Biochemist: The target is a DUF192 domain-containing protein from Sedimenticola.

Target sequence: MLALLLVNLLAGCREVDRITVQVNGVDAQVEVAATPDSRQLGLMYRQQLGDDEGLLMIFAEPKEVSLWMLNTPLPLDVGFFDQQGVLRSVLPMQPDGGERLYHSPPGTLYALEMKQGWFERNALQPGASLRLPYAITGE

Starting minibinder sequence: DDDDDEEVEATAEAIARMRKEMDEEDQEEMVRGLPFAIRVAIREGLPERQILKDIRIYIKFLRLLAQ

Structure prediction before any mutation:
């Protein structure tokens, strides 16, 4: 889970580099979590996000992924994409202190976490295609 | 604080249940990632009470895995 940028916090300032990805041509400005540590951090401790901001987890190899919402106060939706960047599943995730696990389908290479409602608002359903601006490999 | 103790216990119980749902490699990755998250919380200046709660959750997780 990942943290939120606090613009006015020069004391503890979390400047977050984001890239723009697209899902069926819909832009999202995402932080990239391509290492085990950054994926586990996720959006932990993050209090707010812009409406089209999120986190893109990138795994080293296609796998079945398990996520939790420990220390993650923002309600999120997660989209799980396969190795070809095709959306296979969308799950709502609730701030529950880590009580529940959320599981991806097998073969997941990307997990896109956005504020809850983002996929529905943009009419994004399984079959939608993820596009990155350049190749990024998970570790 | 009694509320923090209850939250820590509830999370530890959830972790114990999760061990049946996750393979060993995923459990180890989850455990190894908690110290990194705690270091981020310290660097971001979160209240000491939150830091200590997260440390207690980590210790409970380690104890459950050692059983």
């Amino acid at each position: 889970m990942l943290a939120l940028l606090l613009v006015n916090l020069l004391a503890g300032c979390r400047e977050v580099d984001r890239i723009t990805v697209q899902v069926n041509g819909v832009d999202a400005q995402v932080e990239v979590a391509a290492t085990p540590d950054s994926r586990q951090l996720g959006l932990m401790y993050r209090q707010q996000l812009g409406d089209d901001e999120g986190l893109l987890m990138i795994f080293a190899e296609p796998k079945e992924v398990s996520l939790w919402m420990l220390n993650t106060p923002l309600p999120l939706d997660v989209g799980f994409f396969d190795q070809q960047g095709v959306l296979r599943s969308v799950l709502p995730m609730q701030p529950d202190g880590g009580e529940r696990l959320y599981h991806s389908p097998p073969g997941t290479l990307y997990a896109l976490e956005m504020k809850q409602g983002w996929f529905e608002r943009n009419a994004l359903q399984p079959g939608a295609s993820l596009r990155l601006p350049y190749a990024i490999t998970g570790e | 604080d009694d509320d923090d103790d209850e939250e820590v216990e509830a999370t530890a119980e959830a972790i114990a249940r999760m061990r049946k749902e996750m393979d060993e490699e995923d459990q180890e990755e989850m455990v190894r990632g908690l110290p990194f998250a705690i270091r981020v919380a310290i660097r971001e200046g979160l209240p000491e009470r939150q830091i200590l709660k997260d440390i207690r959750i980590y210790i409970k997780f380690l104890r459950l895995l050692a059983q």

Structural biologist: All structures and binding outcomes here are computed, reflecting how a prediction model judges each variant's interface, and none is measured.

Biochemist: Is changing the binder's M to H at position 18 beneficial, detrimental or neutral?

Structural biologist: Beneficial, by prediction, and it becomes the running best. The methionine, in the binder's first helix, rests against target W68 and L101. Histidine keeps both contacts, reaches target R100 and hydrogen-bonds to the target backbone at G98 and E99. Those bonds, which methionine's side chain cannot provide, probably outweigh the loss of binder M22's contact with target L101 and binder E29's salt bridge to target K63.

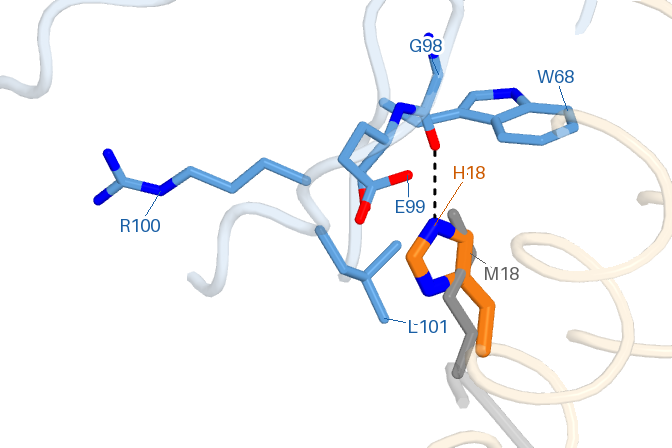
M to H at position 18, with the old side chain gray, the new one orange, and target W68, G98, E99, R100 and L101 blue. Only one of the repeated predictions is pictured each time, with dashes for its possible hydrogen bonds; the text follows the consensus of the predictions, so the two can differ.

Biochemist: Would a variant with H to D at position 18 bind better or worse than the running best?

Structural biologist: Far worse, the model predicts, so histidine stays. The binder can no longer be placed reliably, leaving no new contacts to inspect. Aspartate is shorter, has no ring to lay against target W68 and L101, and would bring a negative charge near target E99. Any of these could contribute.

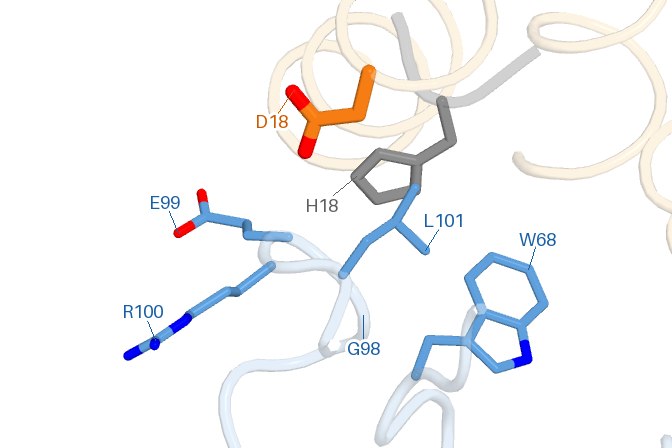
H to D at position 18, beside target W68, G98, E99, R100 and L101.

Biochemist: Tell me what A to I at position 14, together with I to A at position 15, does to affinity.

Structural biologist: It raises predicted affinity greatly, and both changes carry forward. In the first helix, alanine 14 only grazes target G98 and E99, whereas isoleucine sits against W68 and E99. Position 15 still touches target W68 as alanine, and binder D23 and E25 gain salt bridges to target K63. Moving the bulky hydrophobic group may cover the tryptophan better, though neither change can be credited alone.

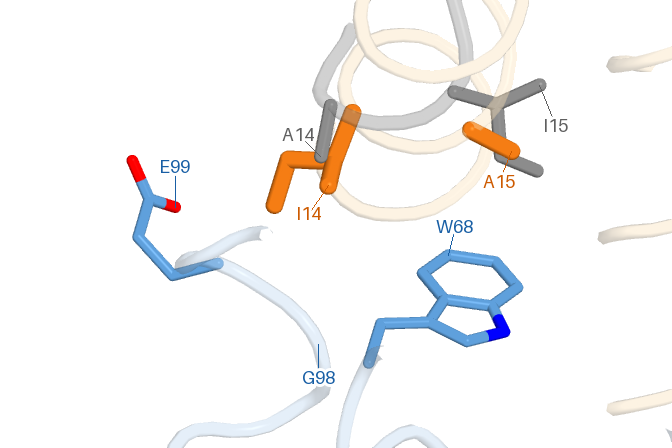
A to I at position 14 and I to A at position 15, with target W68, G98 and E99.

Biochemist: Is A to V at position 37 harmful or helpful to the complex?

Structural biologist: Harmful, as modelled, so alanine remains. This second-helix alanine just brushes target L41, M44 and Y45. Valine presses against all of them and Q40, but binder I14 loses target W68, and binder E25 loses its bridge to target K63. Extra bulk here may shift the binder enough to loosen contacts elsewhere.

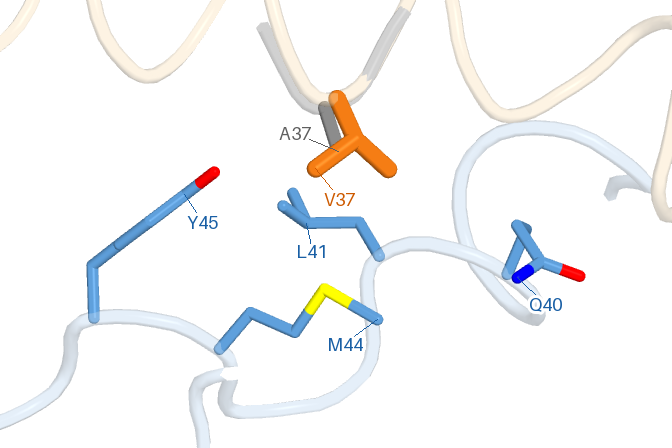
A to V at position 37, among target Q40, L41, M44 and Y45.

Biochemist: After D to I at position 54, does the binder hold the target more or less avidly?

Structural biologist: Much less avidly, the prediction suggests, and the change is dropped. From the third helix, aspartate hydrogen-bonds to target Y45 and N71. With isoleucine, no dependable bound arrangement emerges. Its hydrocarbon side chain cannot accept those bonds, which suggests that they are an important anchor.

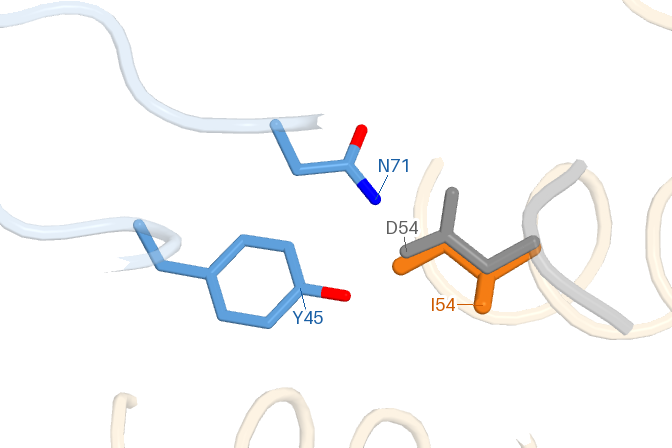
D to I at position 54, with target Y45 and N71.

Biochemist: How would you label A to M at position 41: beneficial, detrimental or neutral?

Structural biologist: Strongly detrimental in the model, so the running best stands. Alanine, in the second helix, lies against target Y45, while the methionine variant has no trustworthy placement. Methionine often suits an aromatic neighbour, so the likely trouble is a lack of room.

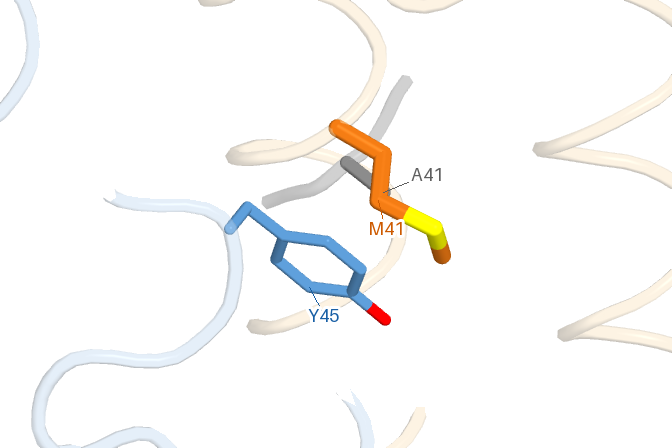
A to M at position 41, next to target Y45.

Biochemist: With H to Y at position 18, would binding be better or worse than for the running best?

Structural biologist: Predicted binding is far worse, and histidine is kept. The model cannot settle on a complex. Tyrosine retains an aromatic ring, but it is longer and probably cannot reach target G98 and E99 at the right angle while fitting against W68 and L101. Compared with methionine, aspartate and tyrosine, histidine seems to combine size and hydrogen bonding best.

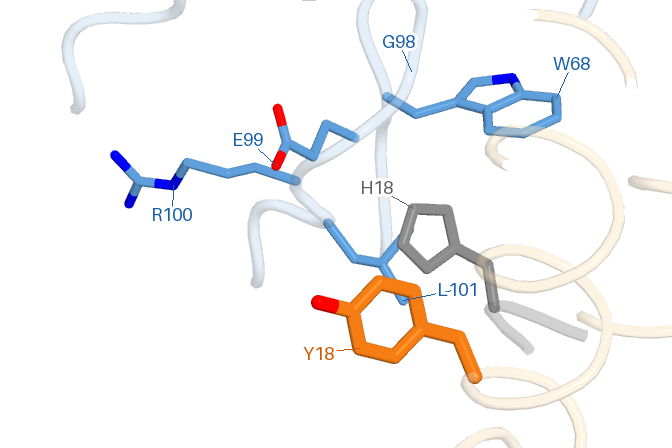
H to Y at position 18, with target W68, G98, E99, R100 and L101.

Biochemist: What does A to K at position 41 do to affinity?

Structural biologist: It lowers computed affinity sharply, so alanine stays. Alanine's contact with target Y45 gives way to a complex too uncertain to interpret. Burying lysine's charge could be costly, but uncharged methionine also fares badly, making length the simpler explanation.

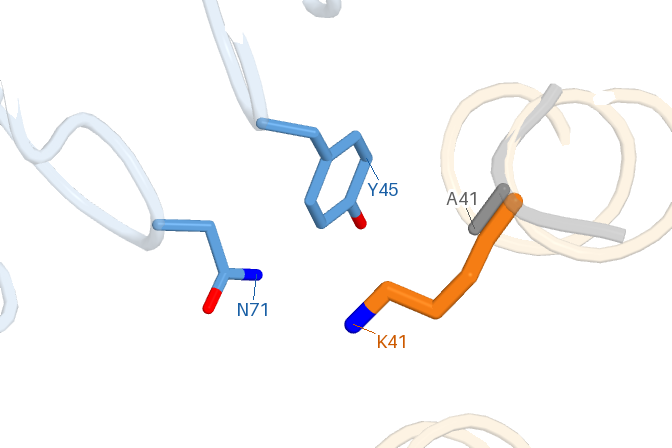
A to K at position 41, near target Y45 and N71.

Biochemist: Take E to Q at position 21 with D to N at position 26. Harmful or helpful?

Structural biologist: The pair is predicted to be harmful, and neither is retained. Position 21, in the first helix, touches target L101 either way. In the second helix, position 26 trades a salt bridge with target K63 for hydrogen bonds to that lysine and the target's E64 backbone. Binder D23 also loses its bridge to K63. Weaker attraction to the lysine is a plausible cause, but the two changes cannot be separated.

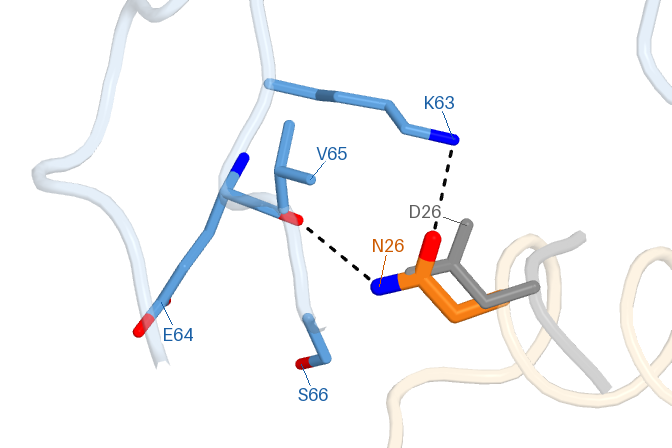
D to N at position 26, with target K63, E64, V65 and S66.

Biochemist: Does L to Y at position 34 make binding more or less avid?

Structural biologist: Less avid, according to the model, so leucine remains. This second-helix leucine skims target Q40, M44, W68 and L70. Tyrosine leans on L70 and hydrogen-bonds to target N71, while binder E21 and F61 gain contacts with target H103 and W68, respectively. However, binder D23 and E25 lose their bridges to target K63. Fitting the larger ring may cost more than the new contacts repay.

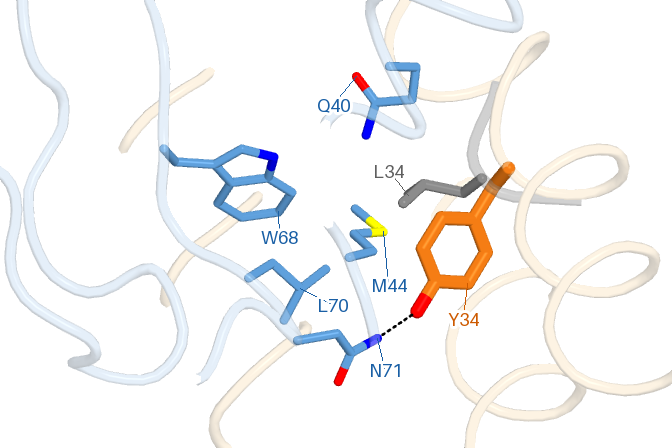
L to Y at position 34, among target Q40, M44, W68, L70 and N71.

Biochemist: Beneficial, detrimental or neutral: M to F at position 22?

Structural biologist: Highly detrimental, by prediction, and it is not adopted. Methionine, in the loop after the first helix, contacts target S66. Phenylalanine keeps that and adds target L101, but binder D23 and E25 again lose their bridges to target K63. The rigid ring may displace this acidic stretch, although the contacts don't explain so large a drop.

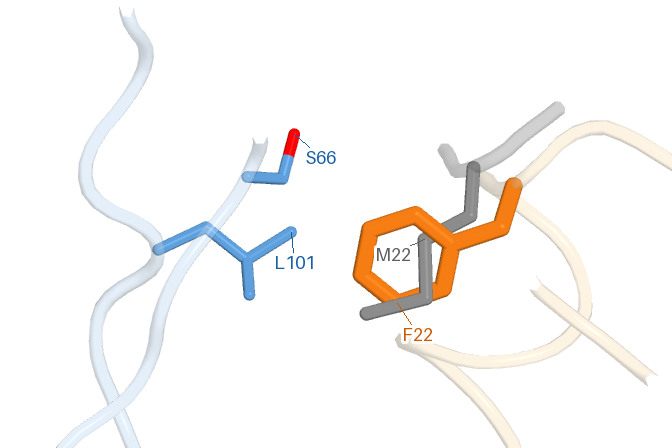
M to F at position 22, beside target S66 and L101.

Biochemist: Would P to A at position 35 give better or worse binding than the running best?

Structural biologist: Better, as computed, and this variant is the new running best. Neither residue makes a lasting target contact, and binder E25 loses its bridge to target K63, so the contacts don't account for the gain. Alanine may steady the second helix by supplying the backbone amide hydrogen that proline lacks.

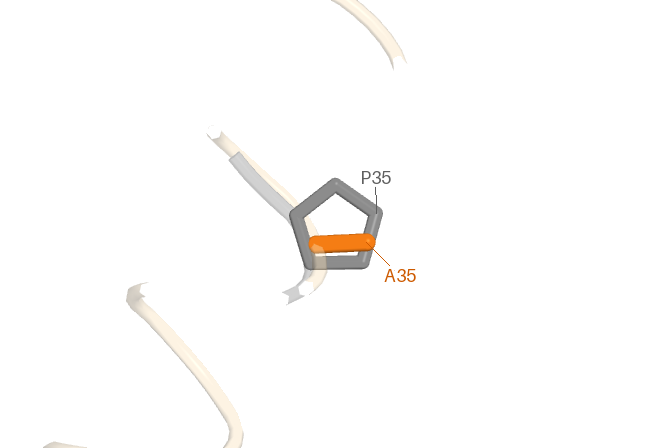
P to A at position 35, with no target residue close enough to be drawn.

Biochemist: Tell me how E to D at position 44 affects affinity.

Structural biologist: It leaves predicted affinity about the same, so glutamate stays. In the second helix, glutamate lies against target R14. Aspartate forms a salt bridge with that arginine and a hydrogen bond through its own backbone, while binder Q50 gains contact with target Y45. The polar gains may be offset by the cost of shedding water.

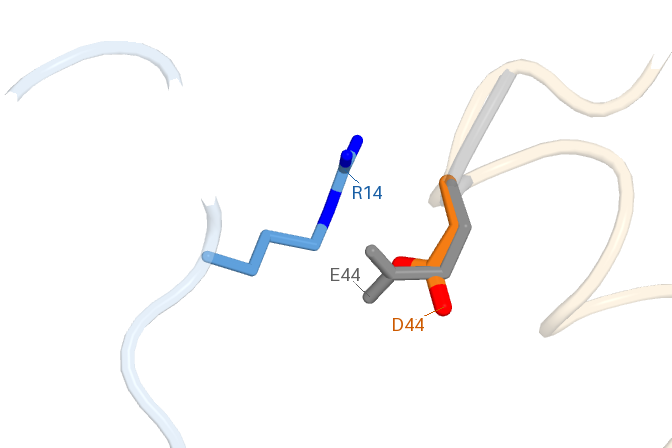
E to D at position 44, next to target R14.

Biochemist: Does F to L at position 36 help or harm the complex?

Structural biologist: It is expected to do considerable harm, and phenylalanine is kept. From the second helix, the ring covers target D37 and L41, whereas leucine reaches only D37. Binder A37 gains packing and a backbone hydrogen bond with target Y45, but binder D54 loses its bond to target N71. The broad ring may help seat the whole binder.

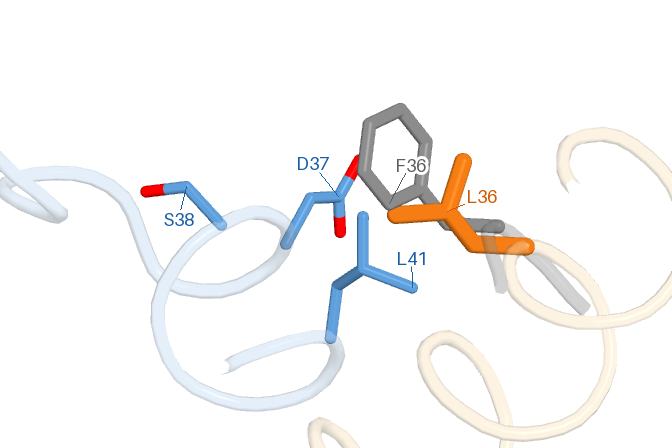
F to L at position 36, with target D37, S38 and L41.

Biochemist: After G to N at position 33 and A to I at position 37, is binding more or less avid?

Structural biologist: Far less avid in the prediction, so both are discarded. The original second-helix residues touch the target only lightly. Asparagine packs against target Q40 and hydrogen-bonds to it, isoleucine meets target M44, and binder F36 also reaches Q40. Yet binder I14, E21 and E29 lose target W68, L101 and P36, respectively. This resembles the suspected crowding with valine at 37, though either change could be responsible.

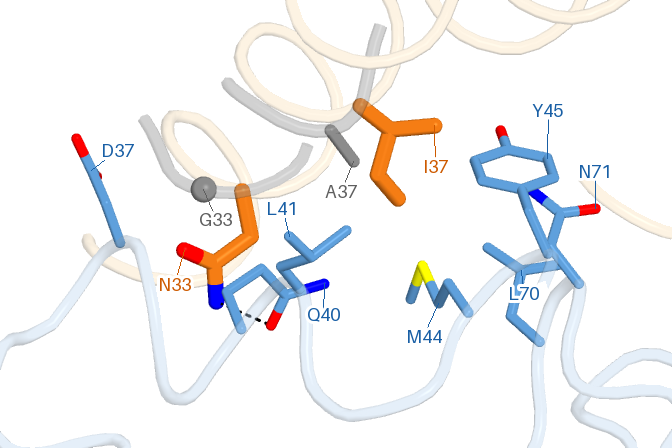
G to N at position 33 and A to I at position 37, with target residues including Q40, L41, M44 and Y45.

Biochemist: Which label fits R to E at position 63: beneficial, detrimental or neutral?

Structural biologist: Neutral, as modelled, and the running best keeps arginine. Neither side chain at this third-helix position contacts the target consistently, which probably explains why reversing the charge matters so little.

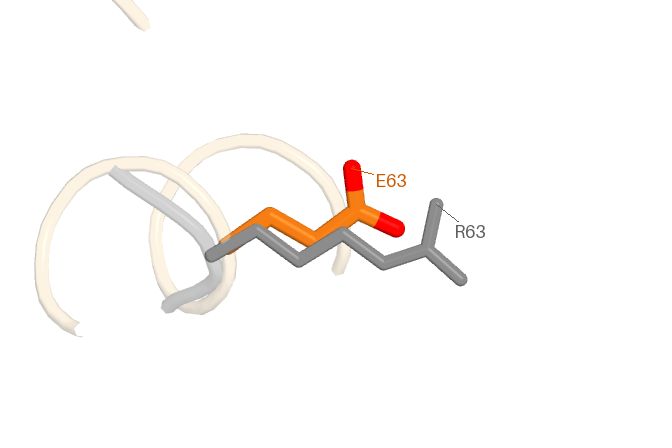
R to E at position 63, with no target residue near enough to show.

Biochemist: Would the variant with E to P at position 25 bind better or worse?

Structural biologist: Far worse than the running best, the model says, so glutamate remains. It sits near the similarly charged target E61, while proline has no stable target contact. Removing that repulsion might seem useful, but proline restricts the backbone and may distort the early part of the second helix, where binder D26 pairs with target K63.

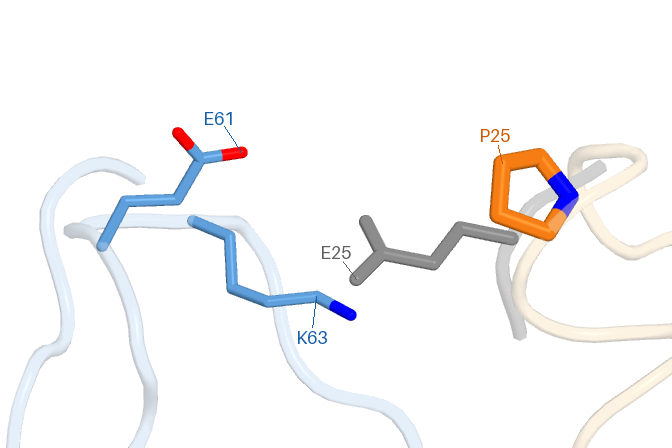
E to P at position 25, near target E61 and K63.

Biochemist: What happens to affinity with E to W at position 29 and M to Q at position 30?

Structural biologist: Predicted affinity falls, and neither second-helix change is kept. Tryptophan rests on target P36 just as glutamate does. Glutamine gives up methionine's contact with target W68 and only grazes target Q40. Losing hydrophobic cover on W68 is a reasonable suspect, but no variant isolates it.

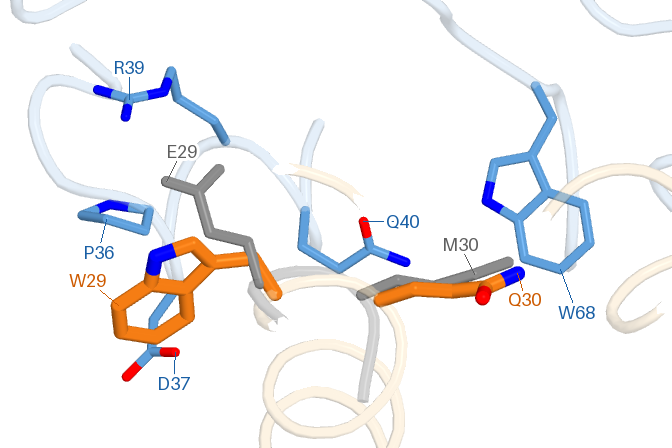
E to W at position 29 and M to Q at position 30, with target P36, D37, R39, Q40 and W68.

Biochemist: Which design comes out best overall?

Structural biologist: The one combining A to I at position 14, I to A at position 15, M to H at position 18 and P to A at position 35. It is predicted to bind far better than the start, with a confidently modelled interface.

Final sequence: DDDDDEEVEATAEIAARHRKEMDEEDQEEMVRGLAFAIRVAIREGLPERQILKDIRIYIKFLRLLAQ

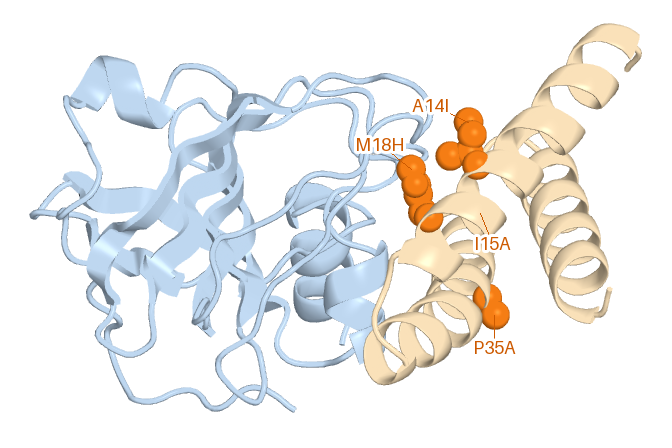
The final complex, with the target pale blue, the binder pale orange and side chains that differ from the start as orange spheres.

Biochemist: So what does this target want from a binder?

Structural biologist: The predictions favor hydrophobic cover around target W68, supplied by binder I14, A15, M30 and L34, alongside a histidine at 18 that also bonds to the target backbone at G98 and E99. They favor phenylalanine at 36 over target D37 and L41, small residues at 37 and 41 near target Y45, and aspartate at 54 to bond with target Y45 and N71. An acidic residue at 26 appears to suit target K63, though that evidence comes from a paired change.

They disfavor extra bulk at binder positions 37 and 41, the aromatic replacements tried at 22 and 34, aspartate or tyrosine at 18, and proline at 25 or 35. Added contacts at one position often come with losses elsewhere, so each change needs judging across the whole interface.